Design review: an antibody Fv against flowering-plant TFB5

The target was TFB5 from flowering plants (Mesangiospermae), a small subunit of the general transcription and DNA repair factor IIH.

Target sequence: MNTIESFIVSLYLLFVCSDIPMTQFIVNMNNSMPPSQKFIIHVLDSTHLFVQPHVEQMIRSAISDFRDQNSYEKPTS

Starting Fv: VH: QVQLVQSGAEVKKPGASVKVSCKASGYTFTDYAMVWVRQAPGQGLEWMGDLILDYDVTFYSENFKGRVTMTRDTSTSTVYMELSSLRSEDTAVYYCARTDYYLRRIDHWGQGTLVTVSS VL: DIQMTQSPSSLSASVGDRVTITCQASQDISNYLSWYQQKPGKAPKLLIYYADNLADGVPSRFSGSGSGQDYTLTISSLQPEDFATYYCLQLLIIPYTFGQGTKLEIK

Backbone model:
Amino acid sequence: MNTIESFIVSLYLLFVCSDIPMTQFIVNMNNSMPPSQKFIIHVLDSTHLFVQPHVEQMIRSAISDFRDQNSYEKPTS
Amino acid sequence: QVQLVQSGAEVKKPGASVKVSCKASGYTFTDYAMVWVRQAPGQGLEWMGDLILDYDVTFYSENFKGRVTMTRDTSTSTVYMELSSLRSEDTAVYYCARTDYYLRRIDHWGQGTLVTVSS
Amino acid sequence: DIQMTQSPSSLSASVGDRVTITCQASQDISNYLSWYQQKPGKAPKLLIYYADNLADGVPSRFSGSGSGQDYTLTISSLQPEDFATYYCLQLLIIPYTFGQGTKLEIK
Repeated sequence: MNTIESFIVSLYLLFVCSDIPMTQFIVNMNNSMPPSQKFIIHVLDSTHLFVQPHVEQMIRSAISDFRDQNSYEKPTS
Repeated sequence: QVQLVQSGAEVKKPGASVKVSCKASGYTFTDYAMVWVRQAPGQGLEWMGDLILDYDVTFYSENFKGRVTMTRDTSTSTVYMELSSLRSEDTAVYYCARTDYYLRRIDHWGQGTLVTVSS
Repeated sequence: DIQMTQSPSSLSASVGDRVTITCQASQDISNYLSWYQQKPGKAPKLLIYYADNLADGVPSRFSGSGSGQDYTLTISSLQPEDFATYYCLQLLIIPYTFGQGTKLEIK
């Protein structure tokens, strides 16, 4: 399910996010990682990240999980 | 211990090129980036760009894009910065420094290389 | 590009004083802020990284604080060897940018 697109444009570690909140999500995920698991090499602008190539699936899974949580209907309590 | 030893001072004329070397020792060379930062006399510090050593990929400040080239020789643990089309405004001390790019930490610096551009 | 503005540009202080230097970013930099000390003729020396982490070998009188756009370097009791120029550096988004520097002088 791809309602907001993030692209791996290049085999040279370029990760392209389709919007600013998604870029912020990925940056925050990186911040929470222990030192050995950090994966962002450079933030190029508000929608473009240069990352370790081996983390593509991890990032996509985290994005999918984040969107699933935000698809949950709000509690009315 | 981490050491970054840079090549000696250079005097150049406008329009020439300069190539500064930075030899690293005391750590795993390819685990880091090498950043280049310059400082004009009496001025602040300016990030020029860096080279991600494991991937051999460079990122340059737009102010220097087209005039700067950063390269590596892994067999000698040495990084090179070449600045072309020199102008008098390029007179500065040029520093190499080691960057842990995942931790976003520039933690060890070379001694600096003075490049003087004068007619 | 992210602009970094340091305040003050210079200050005079006495040994033993508490000194604060501030750095303001033009946008939120998520604590990707380092502080450097530079003495004349020498390379910069890392003091603080990620806003508040003390680098190895740096005396505990140095501390960093702040978040978002506003960051502070504090020297709790100034020593003779602390007279230098101090720079902040944002490391969130390339090009990485330094503040213009703060010259700390003995008075």

The site centred on the target's strand from Ile41 to Leu44, with Phe50 nearby, a loop leading in from Lys38, and a helical region bearing Asn31 and Pro35. Binder residues are marked VH or VL and numbered sequentially along each chain, not by an antibody convention. All structures, and all judgements of whether an edit helped binding, were computed rather than measured.

Round 1. VL Ser30 to Gly removed the side chain of a CDR-L1 residue that had no steady contact with the target. In silico, the variant's affinity was on par with the running best, at this point the starting design, and the edit was not kept. Glycine made no contact either. The hydrogen bond from VH Tyr102 to target Gln52 disappeared, apparently at little cost.

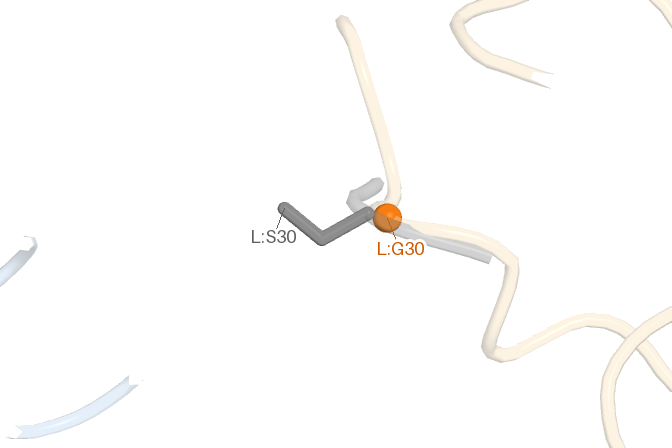
VL Ser30 to Gly, with the old side chain in gray and the new in orange; target residues, blue in these close-ups, are too distant to be drawn here. Dashes in these pictures mark polar contacts in a single prediction; a bond that most other predictions lack is treated as absent in the text.

Round 2. VH Arg104 to Thr changed a CDR-H3 residue that only grazed the target from Ile40 to Val43. After this edit, predicted affinity was far lower, and it was discarded. The variant could not be placed reliably on the target. Such light contacts hardly explained the loss, though arginine's reach and charge may have mattered more than they suggested.

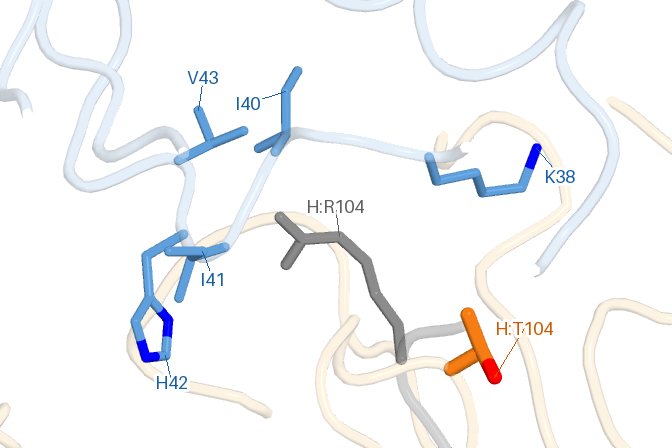
VH Arg104 to Thr, beside target Lys38, Ile40, Ile41, His42 and Val43.

Round 3. VH Thr99 to Ser, VH Tyr101 to His and VL Tyr50 to Arg were made together. In CDR-H3, Thr99 had no steady contact and Tyr101 lay against target Ile41, while Tyr50 in CDR-L2 brushed target Asn31. The set was classed as affinity-neutral in the model and was not kept. VH His101 still rested on Ile41, suggesting that a smaller ring could do that job, and neither VH Ser99 nor VL Arg50 engaged the target.

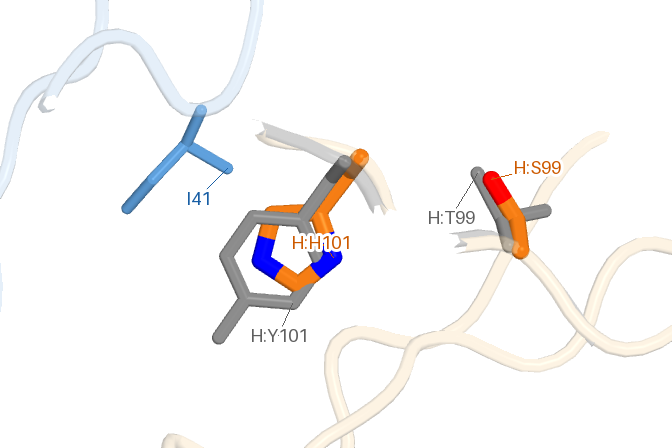
VH Tyr101 to His and VH Thr99 to Ser, with target Ile41.

Round 4. VH Phe59 to Leu replaced a CDR-H2 ring that lay against target His42, Leu44 and Phe50. Against the target, the Leu form was predicted to perform far worse than the running best, and it was dropped. No dependable binding mode emerged. Leucine is also hydrophobic, so this patch probably needed the broad, flat face of an aromatic ring.

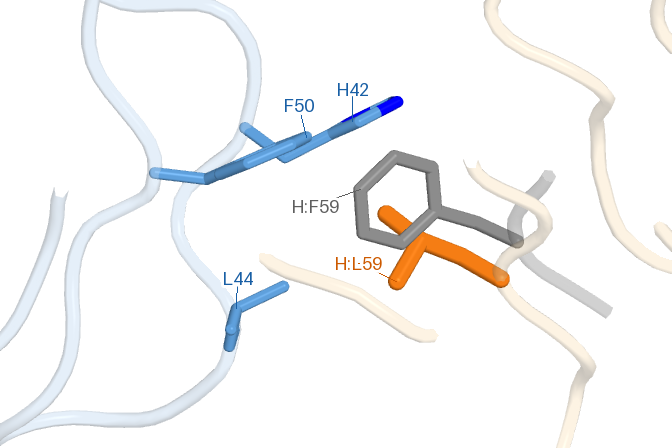
VH Phe59 to Leu, with target His42, Leu44 and Phe50.

Round 5. VH Tyr101 to His, VL Tyr32 to His and VL Tyr50 to Arg were combined. VH Tyr101 rested on target Ile41, VL Tyr32 in CDR-L1 lay against target Asn31 and hydrogen-bonded to it, and VL Tyr50 skimmed that same residue. In silico, affinity improved, and the variant became the running best with all three edits. VH His101 touched target Ile41 and His42. VL His32 stayed against Asn31 without the hydrogen bond, and VL Arg50 met target Lys38 despite their like charges. In CDR-H2, VH Ile52 gained contact with target Tyr12, VH Asp54 hydrogen-bonded to Tyr12, and VH Tyr55 left Ile41 and reached Leu11. This reseating may have supplied the gain. Comparison with round 3 pointed toward VL His32, but it was never tested alone.

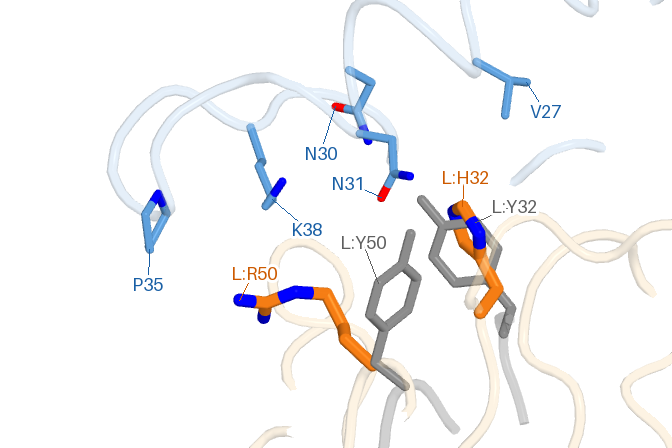
VL Tyr32 to His and VL Tyr50 to Arg, with target Val27, Asn30, Asn31, Pro35 and Lys38.

Round 6. VH Phe59 to Leu was made on the new running best, where the ring still covered target His42, Leu44 and Phe50. After the edit, computed affinity was far lower, and Phe59 stayed. The model again found no trustworthy placement. The same result in two backgrounds strengthened the inference that an aliphatic side chain could not stand in for this ring.

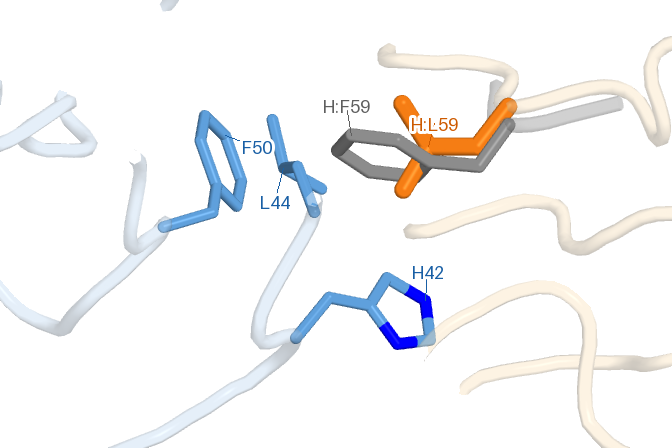
VH Phe59 to Leu, laid onto the earlier design's pose, with target His42, Leu44 and Phe50.

Round 7. The edits were VH Tyr55 to Val, VL Arg50 to Gln and VL Tyr96 to Val. VH Tyr55 lay along target Ser10, Leu11 and Tyr12, VL Arg50 touched Lys38, and VL Tyr96 in CDR-L3 both pressed against and hydrogen-bonded to target His42. The set was predicted to be strongly affinity-reducing and was rejected. Its position on the target was unresolved. Valine offers neither tyrosine's surface nor its hydroxyl, which plausibly hurt at either site, but blame could not be apportioned.

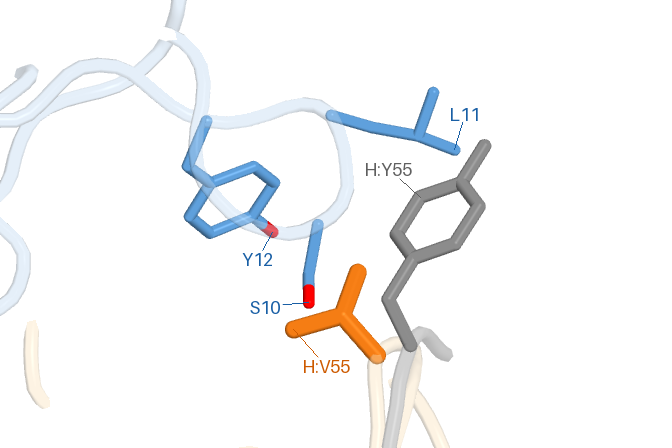
VH Tyr55 to Val, with target Ser10, Leu11 and Tyr12.

Round 8. VH Asp54 to Ala, VH Phe59 to Ser and VL Tyr96 to Glu came together. Asp54 hydrogen-bonded to target Tyr12, Phe59 covered the His42, Leu44 and Phe50 patch, and Tyr96 held His42. Against the target, this form was modelled as far worse than the running best and was set aside. No reliable complex was obtained. Given the leucine results, losing the VH Phe59 ring could have sufficed, so little was learned about the other two edits.

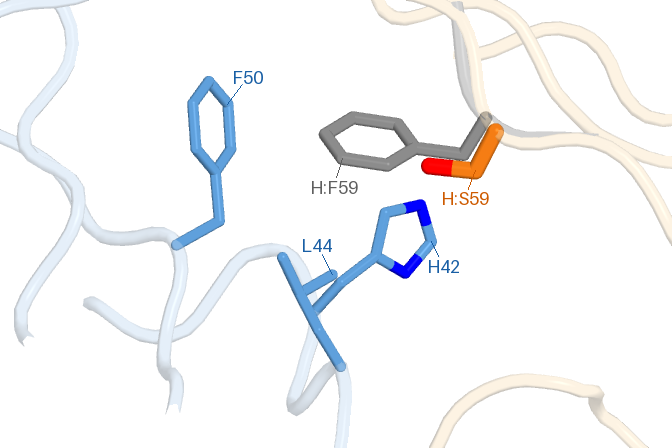
VH Phe59 to Ser, laid onto the earlier design's pose, with target His42, Leu44 and Phe50.

Round 9. VH Thr99 to Ser trimmed a methyl group from a residue with no steady target contact. In silico, affinity was about level with the running best, which was left unchanged. Serine also stayed clear of the target, and the methyl group seemed dispensable.

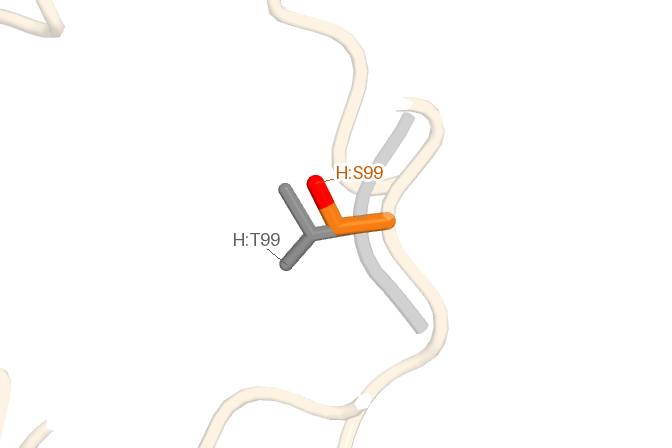
VH Thr99 to Ser, with no target residue near enough to be drawn.

Round 10. VL Ser30 to Asn altered a residue whose backbone by then hydrogen-bonded to target Asn31. After the edit, predicted affinity was about the same, and Ser30 was retained. The new asparagine hydrogen-bonded to target Asn28 and Asn31. Polar bonds at an interface's edge often just replace bonds to water, which may be why they brought no clear benefit.

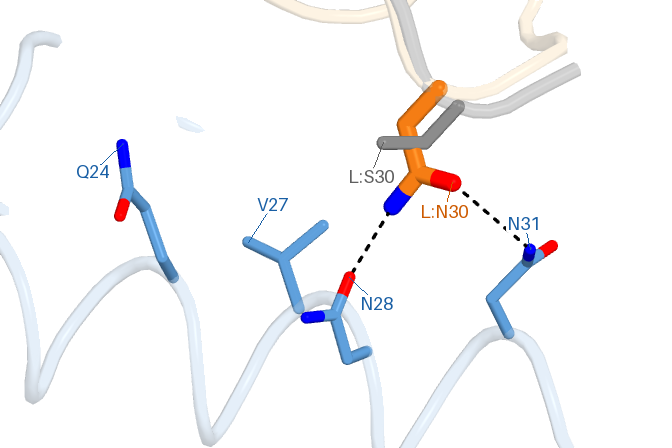
VL Ser30 to Asn, with target Gln24, Val27, Asn28 and Asn31.

Round 11. This round joined VH Asp50 to Gly, VH Arg104 to Lys and VL Leu92 to Glu. Asp50 in CDR-H2 hydrogen-bonded to target His42, and Arg104 now hydrogen-bonded to the backbone of target Ile40 and Ile41. Leu92 in CDR-L3 lightly touched target Val27 and Val43. The computed classification was strongly affinity-reducing, and nothing was carried forward. The binding mode was uncertain. Glycine removed a partner of His42, lysine kept the charge but lacked arginine's forked hydrogen-bond donor, and glutamate put a charge near nonpolar residues. Any of these could have contributed.

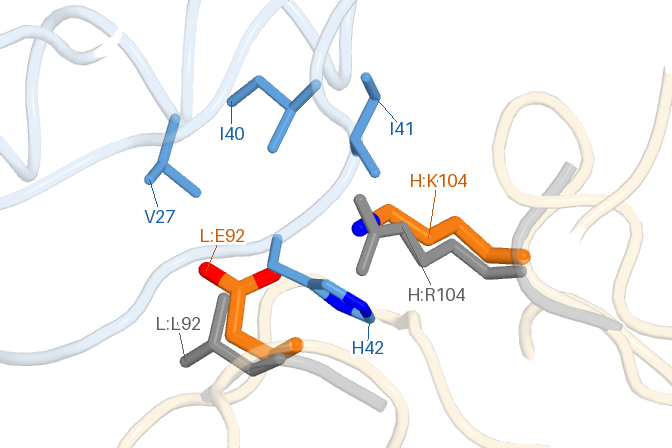
VH Arg104 to Lys and VL Leu92 to Glu, laid onto the earlier design's pose, with target Val27, Ile40, Ile41 and His42.

Round 12. VH Tyr55 to Phe, VH His101 to Asp and VH Tyr102 to Ser were made at once. Tyr55 lay along target Ser10 to Tyr12, and His101 touched Ile41 and His42. Tyr102 spanned target Lys38 to Ile41 and also contacted Gln52, to which it hydrogen-bonded. Against the target, this form was expected to perform far worse than the running best, and it was dropped. It could not be positioned with confidence. Losing the broad Tyr102 contact and placing a charge beside Ile41 looked more damaging than removing the Tyr55 hydroxyl, though none was isolated.

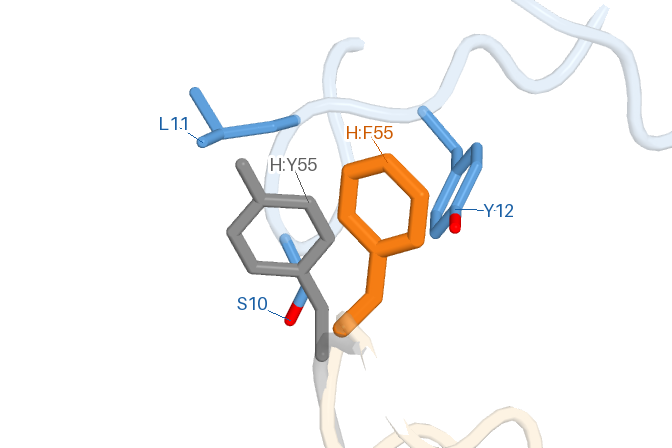
VH Tyr55 to Phe, laid onto the earlier design's pose, with target Ser10, Leu11 and Tyr12.

Round 13. VH Arg104 to Glu reversed the charge of the residue bonded to the backbone of target Ile40 and Ile41. In silico, affinity fell far below the running best, and Arg104 stayed. No credible placement resulted. Glutamate cannot donate hydrogen bonds to backbone carbonyls. Together with the threonine result, this suggested that the position needed a long donor side chain.

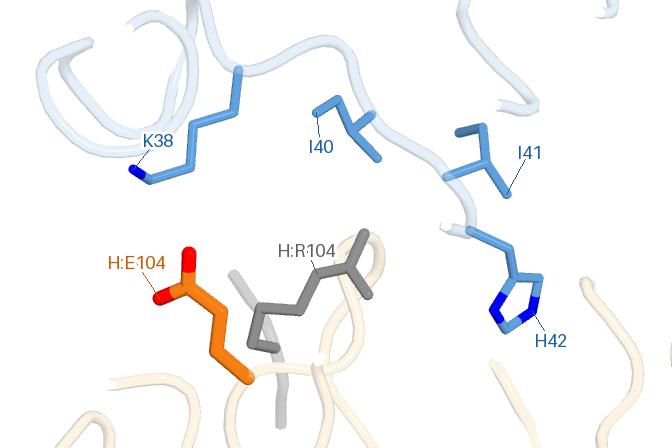
VH Arg104 to Glu, with target Lys38, Ile40, Ile41 and His42.

Round 14. The edits were VH Tyr55 to Lys, VL Leu92 to Arg and VL Tyr96 to His. Tyr55 covered target Ser10 to Tyr12, Leu92 grazed Val27 and Val43, and Tyr96 contacted and hydrogen-bonded to His42. After these edits, modelled affinity was far lower, and all were discarded. The model did not settle on a complex. The new charges may have suited their largely nonpolar neighbours poorly, or histidine may have been too short to reach target His42.

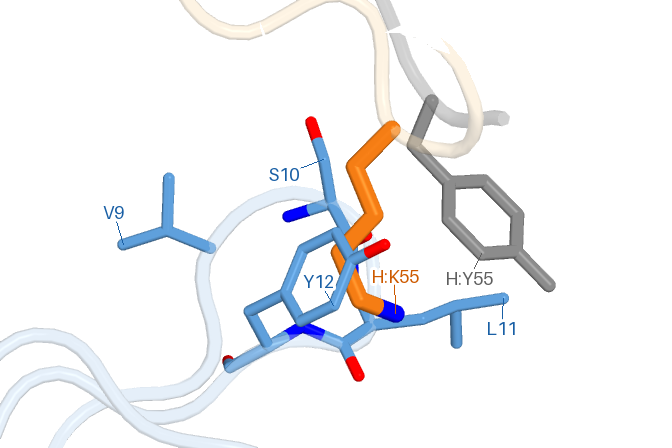
VH Tyr55 to Lys, laid onto the earlier design's pose, with target Val9, Ser10, Leu11 and Tyr12.

Round 15. VH Ala33 to Gly removed a methyl group from a CDR-H1 residue with no steady target contact. The edit was classed as affinity-enhancing in the model, and the variant became the running best. Glycine did not touch the target either, but VL Ile93, already against target Val43, gained contact with Leu44 and Asp45. The effect was presumably indirect, with extra room or backbone freedom letting the loops settle closer.

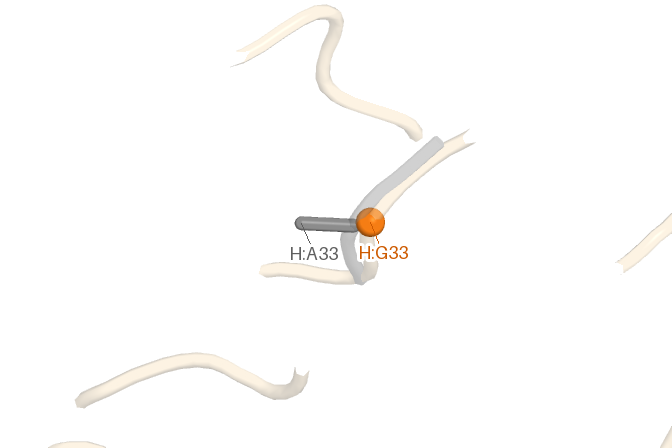
VH Ala33 to Gly, with no target residue close enough to be shown.

Round 16. VH His101 to Asn, VH Tyr102 to Ser and VL Ile94 to Ser were combined. His101 rested on target Ile41, and Tyr102 spanned Lys38 to Ile41 and bonded to Gln52. Ile94 in CDR-L3 lay against target His42 and Leu44 and shared a backbone-to-backbone hydrogen bond with Val43. Against the target, this form was predicted to do far worse than the running best, and it was rejected. The Fv took a different pose. VH Asn101 touched target Ile8 and Ser10 and bonded to the Ser10 backbone, VH Ser102 had no steady contact, and VL Ser94 hydrogen-bonded to target Tyr12 and Gln52. These polar contacts probably could not repay the lost packing along the strand.

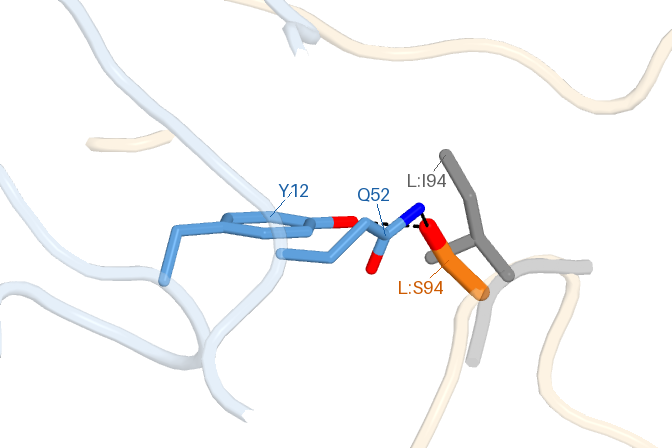
VL Ile94 to Ser, with the old binder laid onto the new pose, beside target Tyr12 and Gln52.

Round 17. VH Leu103 to Arg, VH Arg104 to Gln and VL Arg50 to Asp were made together. Leu103 touched target Pro35, Arg104 bonded to the backbone of Ile40 and Ile41, and Arg50 sat against Lys38. In silico, affinity declined steeply relative to the running best, which stood. VH Arg103 still touched Pro35, but VH Gln104 only grazed Ile41, and VL Asp50 formed no salt bridge with Lys38 or any other steady contact. VL His32 gained a hydrogen bond to target Asn31, while VL Ser30 lost its own and VL Ile93 left Leu44. Loss of the Arg104 bonds was a likely cause, consistent with earlier rounds but not isolated here.

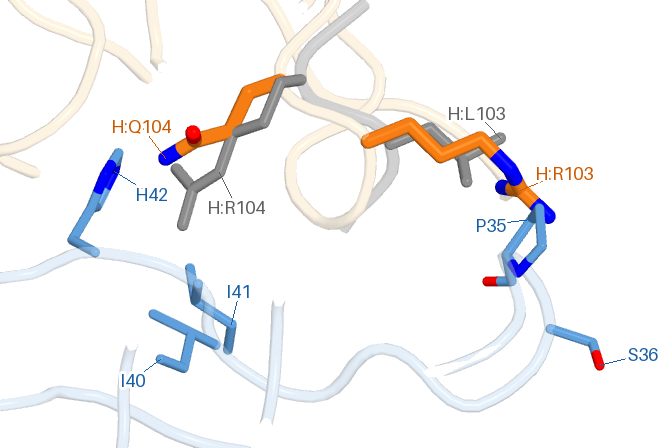
VH Arg104 to Gln and VH Leu103 to Arg, with target Pro35, Ser36, Ile40, Ile41 and His42.

The best design overall came from round 15 and carried VH Ala33 to Gly, VH Tyr101 to His, VL Tyr32 to His and VL Tyr50 to Arg. It was predicted to bind far better than the start, with moderate confidence in the modelled interface.

Final Fv: VH: QVQLVQSGAEVKKPGASVKVSCKASGYTFTDYGMVWVRQAPGQGLEWMGDLILDYDVTFYSENFKGRVTMTRDTSTSTVYMELSSLRSEDTAVYYCARTDHYLRRIDHWGQGTLVTVSS VL: DIQMTQSPSSLSASVGDRVTITCQASQDISNHLSWYQQKPGKAPKLLIYRADNLADGVPSRFSGSGSGQDYTLTISSLQPEDFATYYCLQLLIIPYTFGQGTKLEIK

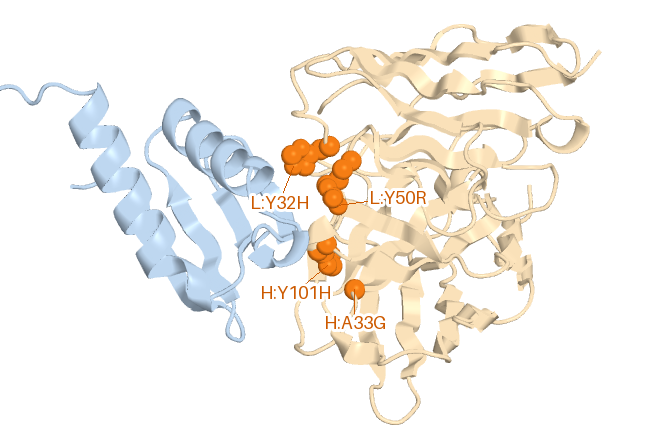
The whole final complex, with the target in pale blue, the binder in pale orange, and side chains that differ from the start as orange spheres.

The predictions favored a binder that gripped the target from Ile40 to Leu44. The clearest needs, each supported by single edits, were an aromatic ring at VH 59 over target His42, Leu44 and Phe50, and arginine at VH 104 for the backbone of Ile40 and Ile41. The favored design also met target His42 with hydrogen bonds from VH Asp50 and VL Tyr96, laid hydrophobic VL Ile93 and Ile94 along the strand, and covered the flanking loops with tyrosines at VH 55 and 102. The case for those residues rested on contacts and, where they were changed, only on combined edits.

The predicted gains came from glycine at VH 33 and from the joint change to histidines at VH 101 and VL 32 with arginine at VL 50. VL 30 and VH 99 tolerated the small substitutions tried, without benefit. The predictions argued against shrinking the central aromatics, replacing VH Arg104, or trading packing along the strand for small polar or charged side chains.